# An antibody Fv against ribosomal protein uL24

The target is bacterial uL24, a protein of the large ribosomal subunit. The site lies toward its C-terminus, where short strands and their adjoining loops mix charged side chains with nonpolar ones.

Target sequence: MAGSWLLKKDDIVMVMKGRERGKKGKVLAFYPDQDSITVEKLNLYKRHMKPSGQNKGGIVEKEGKIHYSNVLLVCDKCGKGVRVKSKKLEDGSRVRVCRKCGDAIDKI

Starting Fv: VH: EVQLVESGAEVKKPGSSVKVSCKASGGTTDIVVISWVRQAPGQGLEWMGRILVDEGGTRYAQKFQGRVTITADESTSTAYMELSSLRSEDTAVYYCARSRVTRRRTELRYWGQGTTVTVSS VL: QSALTQPASVSGSLGQSVTISCTGTSSNMGEGHSVSWYQQHPGKAPNLMIYDSNRPSGVSNRFSGSKSGNTASLTISGLQAEDEADYYCSSSKLASPFVFGGGTKLTVL

Modelled complex:
Amino acid sequence: MAGSWLLKKDDIVMVMKGRERGKKGKVLAFYPDQDSITVEKLNLYKRHMKPSGQNKGGIVEKEGKIHYSNVLLVCDKCGKGVRVKSKKLEDGSRVRVCRKCGDAIDKI
Amino acid sequence: EVQLVESGAEVKKPGSSVKVSCKASGGTTDIVVISWVRQAPGQGLEWMGRILVDEGGTRYAQKFQGRVTITADESTSTAYMELSSLRSEDTAVYYCARSRVTRRRTELRYWGQGTTVTVSS
Amino acid sequence: QSALTQPASVSGSLGQSVTISCTGTSSNMGEGHSVSWYQQHPGKAPNLMIYDSNRPSGVSNRFSGSKSGNTASLTISGLQAEDEADYYCSSSKLASPFVFGGGTKLTVL
Repeated sequence: MAGSWLLKKDDIVMVMKGRERGKKGKVLAFYPDQDSITVEKLNLYKRHMKPSGQNKGGIVEKEGKIHYSNVLLVCDKCGKGVRVKSKKLEDGSRVRVCRKCGDAIDKI
Repeated sequence: EVQLVESGAEVKKPGSSVKVSCKASGGTTDIVVISWVRQAPGQGLEWMGRILVDEGGTRYAQKFQGRVTITADESTSTAYMELSSLRSEDTAVYYCARSRVTRRRTELRYWGQGTTVTVSS
Repeated sequence: QSALTQPASVSGSLGQSVTISCTGTSSNMGEGHSVSWYQQHPGKAPNLMIYDSNRPSGVSNRFSGSKSGNTASLTISGLQAEDEADYYCSSSKLASPFVFGGGTKLTVL
């Protein structure tokens, strides 16, 4: 069960299921009520924007939601989506550690 | 208090390897992050890399990538640095240091006494 | 060839103050980077003196550190003879490798 506490804005994630499987991208936004995120340039859909004021409208692409359970954090050393664990540091703060290579994903 | 004790001086030939040990002792502080720093004669400090001791994760300075291997044995509280393909310019004092690691900082708080490695033909 | 630039030497008289500078680029010293200062006497291992603007326990309050833009400064007030040593700055950010300055020899006159 992947929860939102494992992910942060601007994390690089890999999509593990669906049409975007194997692709990586940066986390843009969280939708906790739907257990979902948006990932930069992934799961794009076309949306018709209505004209309003000085905005001409038209067709734009928007990132669709992706459920937390369908992504993993990317470890830059391993080059792929990995499971992580939370490790407590000496000052009581926590860091995410790659379960595959043992290196920190949070910058230290 | 925490003490870091390194292995003794080494004399090596070009092309060989050296493995320096760093054993933590004293106090109640566990080794969490061990860095290796070297200093050639008359030169400044040069960071080589570090290991997250209990997880095994390593990072190396680009200059040493491919030649340095840092390992640790948590059961003996000992970290190791192995430098291969030695050259005369690798003649230096090699220090281990324990980092205090927080979200923002990795200052090198405790230092070993240094291990002199001499590479000569 | 150091990533951070320090003056090769500085000097000051007993009781005076000196400042040692440490300059990098935005990529290795800019916003978010943490700076530390180390003192090294001849034949000895370095000692941590300053991390950001903090002093470790046991370090005299005569030592202070600051940073503005891409330049960090170590200030030593009330110079004493034992302050004569080499001083190194370092910078780190995130999980990046440490970088050291080239070192500064402080001479107390």

Numbering is sequential along each chain and follows no antibody scheme. All structures and outcomes here are computed, not measured.

In the starting model, heavy-chain Arg50 and Arg59 form salt bridges with target Asp103, and heavy-chain Arg98 with target Glu90. Heavy-chain Asp54 and Glu55 pair with target Lys87 and Lys85, respectively. This is the first working design, and each mutant is made from, and compared with, the working design of the moment.

## Heavy-chain CDR1 and CDR2

The first change is heavy-chain p.Asp30Val, at a CDR1 aspartate with no stable hold on the target. The mutant scores above the start and becomes the working design. Val30 lies against target Leu89 and Glu90, and new hydrogen bonds link the backbones of heavy-chain Ile31, Val101 and Arg103 to target Lys88, Glu90 and Asp91, respectively. A small nonpolar group probably suits a spot beside a leucine and a glutamate better than a carboxylate does.

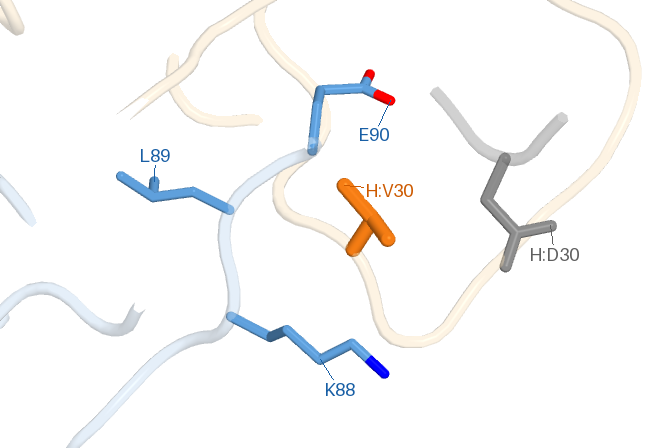
Heavy-chain p.Asp30Val beside target Lys88, Leu89 and Glu90, with the old side chain overlaid in gray, the new one in orange and target residues in blue. Each close-up shows one of several predicted models, with close polar atoms joined by dashes; a bond that most other predictions lack is treated as absent in the text.

In CDR2, heavy-chain p.Gly57Ala adds a methyl group to a residue whose backbone hydrogen-bonds to that of target Gly102. Predicted affinity is far lower, and the Fv can no longer be placed reliably on the target. This particular backbone approach may depend on glycine's small size or flexibility, though there is no trustworthy structure to check.

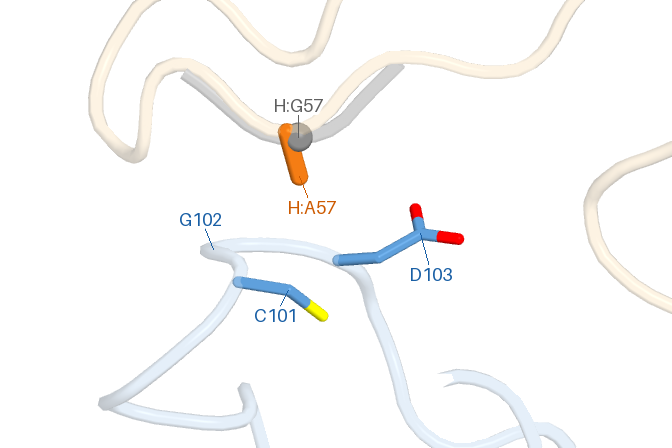
Heavy-chain p.Gly57Ala laid onto the earlier pose, near target Cys101, Gly102 and Asp103.

The next mutant pairs heavy-chain p.Gly57Ala with heavy-chain p.Arg105His, altering both the glycine bonded to target Gly102 and a CDR3 arginine with no consistent partner. It scores below the working design. Ala57 rests on target Gly102 without the hydrogen bond, which may account for the loss, while light-chain Ala95 settles against target Ala104. Heavy-chain His105 finds no partner either, so the contacts do not explain why the drop is milder than with alanine alone.

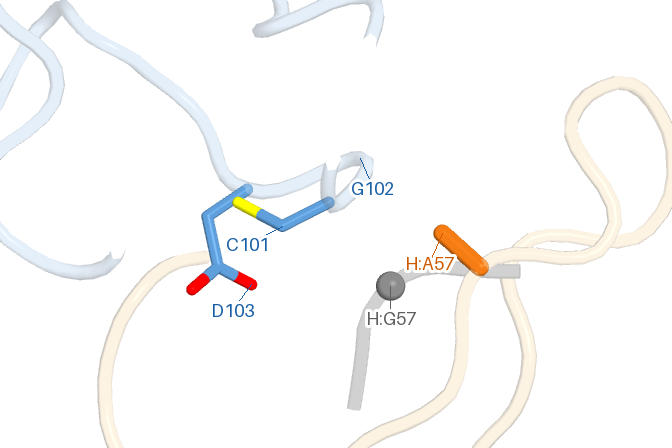
Heavy-chain p.Gly57Ala with target Cys101, Gly102 and Asp103.

## The CDR3 loops

Light-chain p.Ala95Leu enlarges a CDR3 residue that only grazes target Ala104. Predicted affinity is far higher, and the change joins heavy-chain Val30 in the working design. The leucine packs against Ala104, and heavy-chain CDR2 rearranges its contacts. Its Arg50 now hydrogen-bonds to the backbone of target Cys101 and leans on Gly102, its Leu52 trades target Asp103 for Val97, and its Glu55 leaves target Val97 and Gly102. Leucine seems to fill space that alanine leaves open, seating the Fv so that nonpolar surfaces meet.

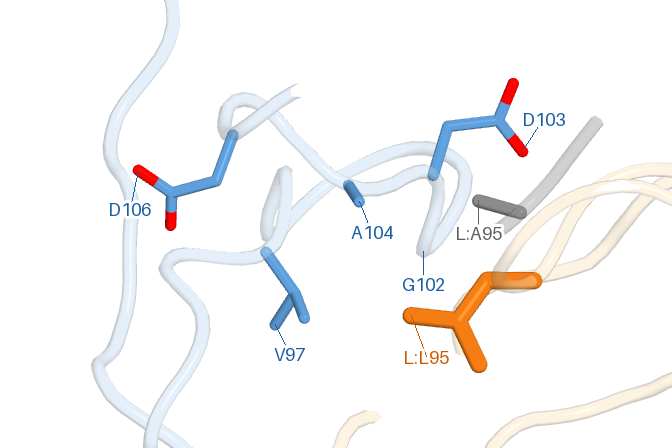
Light-chain p.Ala95Leu among target Val97, Gly102, Asp103, Ala104 and Asp106.

Heavy-chain p.Val101Leu lengthens a CDR3 residue that shares a main-chain hydrogen bond with target Glu90. This mutant scores far below the working design. The leucine keeps that bond and reaches target Leu89, heavy-chain Arg100 gains a salt bridge to target Glu90, and light-chain Leu94 meets target Leu89 and Val95. However, heavy-chain Val30 and Ile31 lose their packing on target Lys88 and Lys87, along with the backbone bond from Ile31 to Lys88. The extra bulk probably levers heavy-chain CDR1 off the strand.

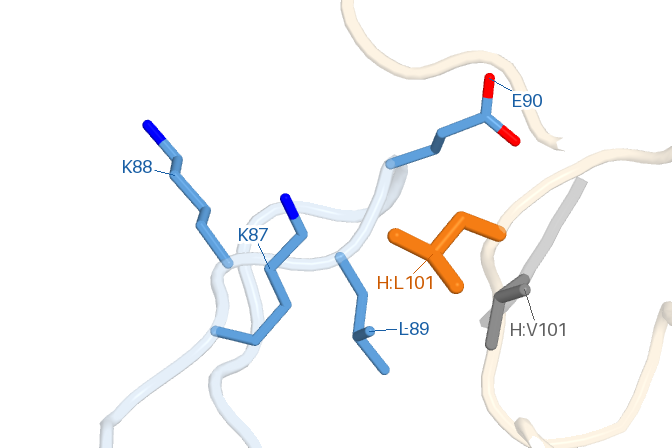
Heavy-chain p.Val101Leu alongside target Lys87, Lys88, Leu89 and Glu90.

With light-chain p.Ser96Pro, the residue replaced is a serine that just brushes target Asp103. Predicted affinity is lower. Proline makes no lasting contact, and heavy-chain Glu55 loses a salt bridge to target Arg99. The ring may constrain the loop awkwardly next to light-chain Leu95.

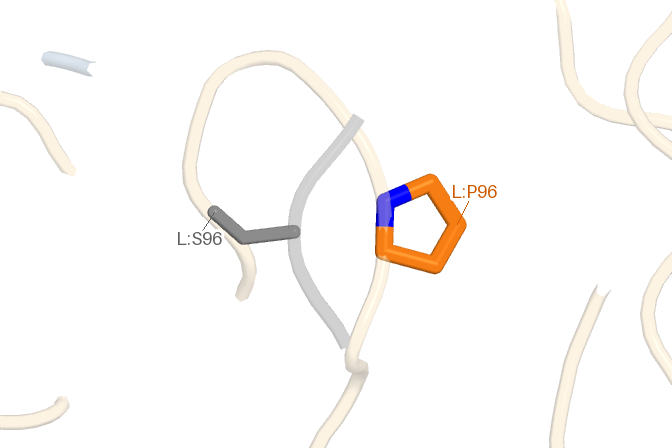
Light-chain p.Ser96Pro, old binder overlaid on the new pose, with no target residue near enough to draw.

Heavy-chain p.Thr29Ser and light-chain p.Leu95Arg come together, at a threonine that skims target Lys88 and the leucine that sits on target Ala104. The pair scores below the working design. Ser29 has no steady contact, whereas Arg95 forms a salt bridge with target Asp76, packs against Ala104 and Ile105, and hydrogen-bonds to the Ile105 backbone. Meanwhile heavy-chain Arg50 lets go of target Cys101 and Gly102, and heavy-chain Ile31 of target Lys87. Those losses may outweigh the new contacts, but the cost cannot be assigned to either change alone.

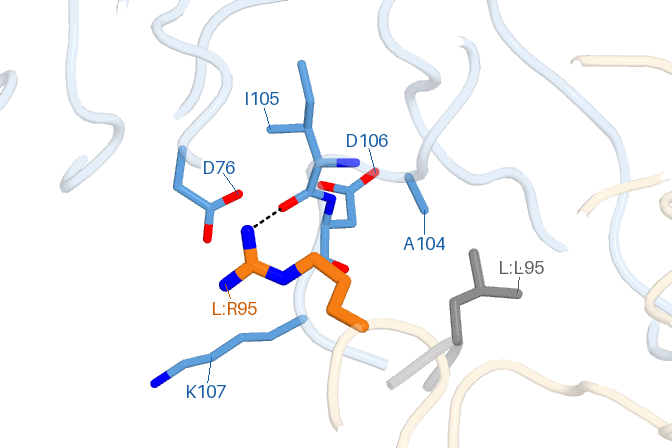
Overlay of light-chain p.Leu95Arg near target Asp76, Ala104 and Ile105.

Another mutant combines heavy-chain p.Thr102Ser with light-chain p.Leu94Phe. The threonine lies against target Glu90 and Asp91, and the leucine against target Ala104. Together they give a lower predicted affinity. Serine retains only Asp91, while phenylalanine spreads over target Leu89, Val95, Asp106 and Lys107. Heavy-chain CDR2 slips back toward its earlier arrangement, with its Arg50 losing target Cys101 and Gly102 and its Leu52 leaving target Val97 for Asp103. That shift is a plausible cause, and either change could contribute.

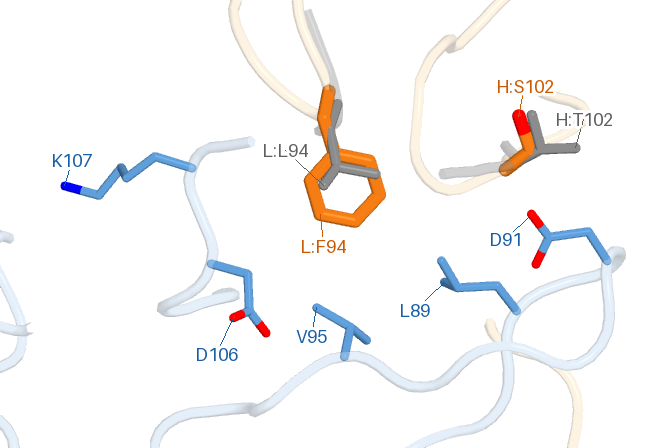
Overlay of light-chain p.Leu94Phe and heavy-chain p.Thr102Ser with target Leu89, Asp91, Val95, Asp106 and Lys107.

## Around target Lys87, Val97 and Ala104

Heavy-chain p.Asp54Pro replaces the CDR2 aspartate that pairs with target Lys87. The result scores far below the working design. Proline has no stable target contact, and heavy-chain Arg50 and Leu52 slip back in the same way. Both the missing charge and the stiffer backbone are likely to matter.

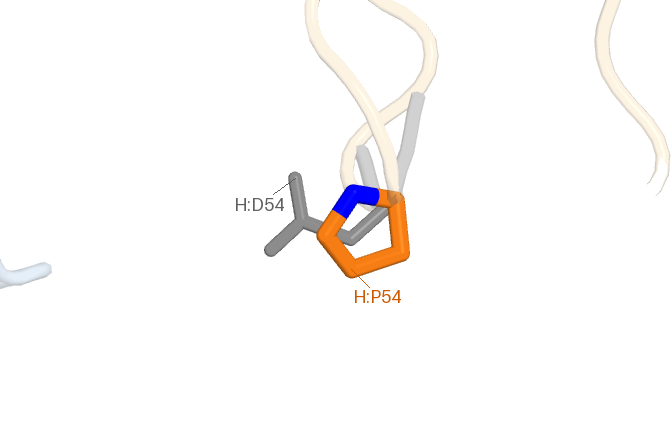
Overlay of heavy-chain p.Asp54Pro, with no target residue within drawing distance.

Light-chain p.Leu95Tyr puts an aromatic ring where leucine meets target Ala104. Here predicted affinity is far lower. Tyrosine still touches Ala104, but heavy-chain Arg50 loses target Cys101 and Gly102, and heavy-chain Glu55 takes the place of Leu52 on target Val97. Reaching Ala104 is apparently not enough, and the shape of the side chain seems to influence how the neighboring heavy-chain loop sits.

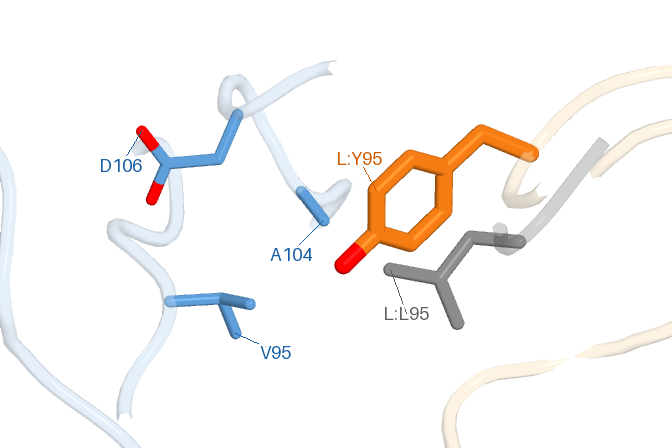
Overlay of light-chain p.Leu95Tyr beside target Val95, Ala104 and Asp106.

Next come heavy-chain p.Leu52Met and light-chain p.Leu94Met, the former at a leucine touching target Val97 and Gly102, the latter at one touching target Ala104. The mutant scores below the working design. Met52 keeps the same partners, while Met94 moves to target Val95. Methionine's greater flexibility or the lost Ala104 contact could be responsible, and the effects of the changes cannot be separated.

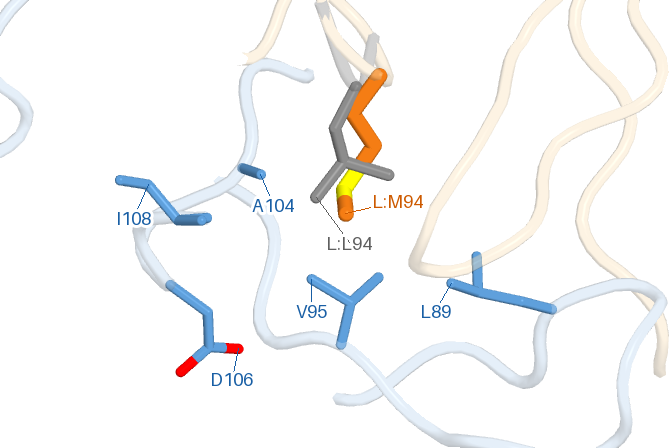
Light-chain p.Leu94Met among target Leu89, Val95, Ala104, Asp106 and Ile108.

Heavy-chain p.Leu52Pro alters only the leucine on target Val97 and Gly102. Its predicted affinity is far lower, and no dependable binding pose emerges. Proline has less reach and lacks a backbone NH, so it may both remove packing and distort CDR2.

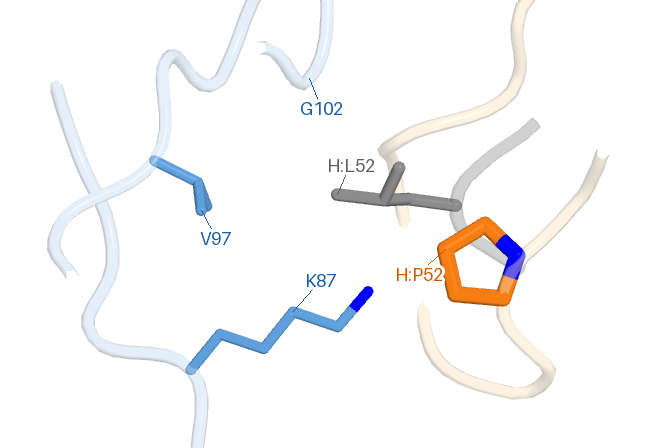
Heavy-chain p.Leu52Pro with target Lys87, Val97 and Gly102.

## The target loop from Lys100 to Ala104

Heavy-chain p.Gly57Ala now appears with heavy-chain p.Thr58Tyr. In the current working design, the glycine has only glancing contact with target Lys100, Cys101 and Gly102, and the threonine's backbone hydrogen-bonds to that of Cys101. This mutant scores above the working design, and both changes carry forward. Ala57 packs against target Cys101, while Tyr58 makes its main-chain bond to target Lys100. Alanine may be acceptable here because the glycine had already given up its bond to Gly102. Neither change is tested alone in this background, so the credit belongs to the pair.

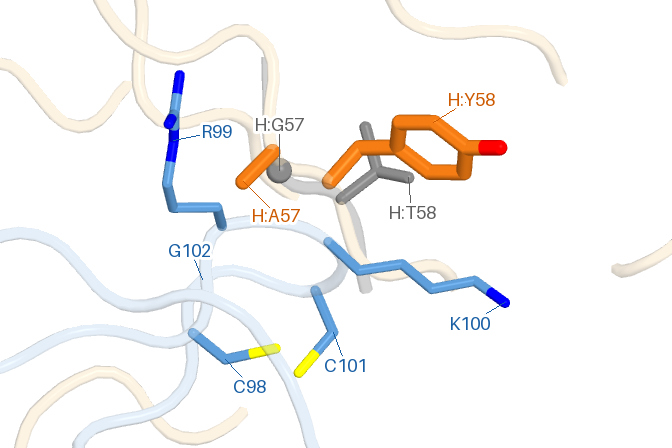
Heavy-chain p.Gly57Ala and p.Thr58Tyr along target Cys98 through Gly102.

Heavy-chain p.Tyr58Phe removes the hydroxyl from the residue whose backbone is bonded to target Lys100. Predicted affinity is essentially unchanged, and the working design keeps tyrosine. Phenylalanine makes the same backbone bond, which suggests that the hydroxyl contributes little.

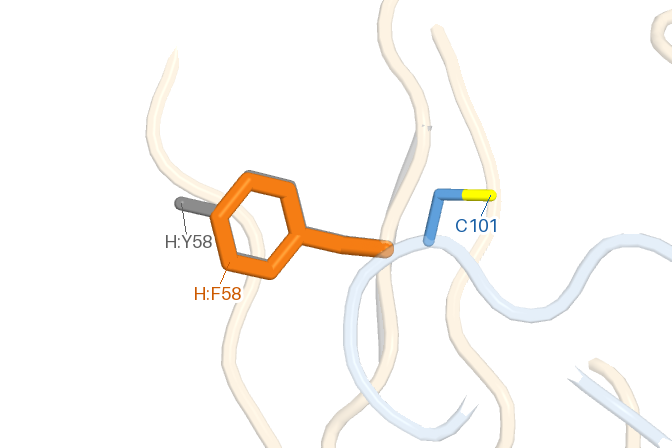
Heavy-chain p.Tyr58Phe beside target Cys101.

Light-chain p.Leu95Lys exchanges the leucine on target Ala104 for a flexible, positively charged side chain. The mutant scores far below the working design and is not kept. Its placement on the target is too uncertain to read contacts from, but a charge is probably costly where a compact nonpolar group fits.

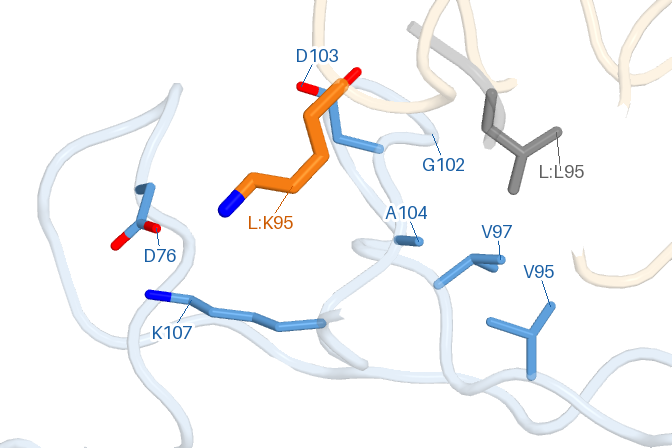
Light-chain p.Leu95Lys laid onto the earlier pose, near target residues including Asp76, Val95, Val97 and Ala104.

## The interface as a whole

The best design carries heavy-chain p.Asp30Val, p.Gly57Ala and p.Thr58Tyr with light-chain p.Ala95Leu. It scores far above the start, and its interface is predicted with confidence.

Final Fv: VH: EVQLVESGAEVKKPGSSVKVSCKASGGTTVIVVISWVRQAPGQGLEWMGRILVDEGAYRYAQKFQGRVTITADESTSTAYMELSSLRSEDTAVYYCARSRVTRRRTELRYWGQGTTVTVSS VL: QSALTQPASVSGSLGQSVTISCTGTSSNMGEGHSVSWYQQHPGKAPNLMIYDSNRPSGVSNRFSGSKSGNTASLTISGLQAEDEADYYCSSSKLLSPFVFGGGTKLTVL

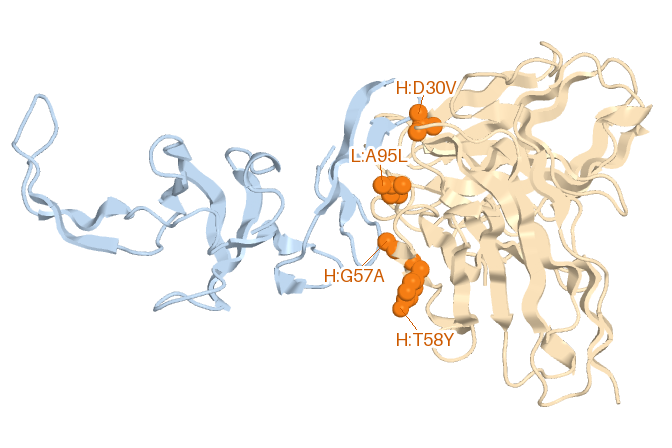
The final complex, with the target pale blue, the binder pale orange and side chains that differ from the start as orange spheres.

The predictions favor medium-sized aliphatic side chains at the main packing positions: light-chain Leu95 on target Ala104, heavy-chain Val30 on target Lys88 through Glu90, and heavy-chain Leu52 on target Val97 and Gly102. They also favor main-chain pairing, from heavy-chain Ile31, Val101 and Tyr58 to target Lys88, Glu90 and Lys100, respectively. Next to heavy-chain Ala57, tyrosine and phenylalanine serve about equally.

Complementary charges surround this packing, with heavy-chain Asp54 and Glu55 facing target Lys87, heavy-chain Arg50 and Arg59 facing target Asp103, and heavy-chain Arg98 facing target Glu90. Of these, only Asp54 is probed directly.

The predictions disfavor proline at heavy-chain 52 or 54 or light-chain 96, leucine at heavy-chain 101, and tyrosine or a positive charge at light-chain 95. They lean toward keeping light-chain Leu94 too, although it is only changed in pairs. Above all, they favor side chains that fit while leaving heavy-chain CDR1 and CDR2 seated on the target.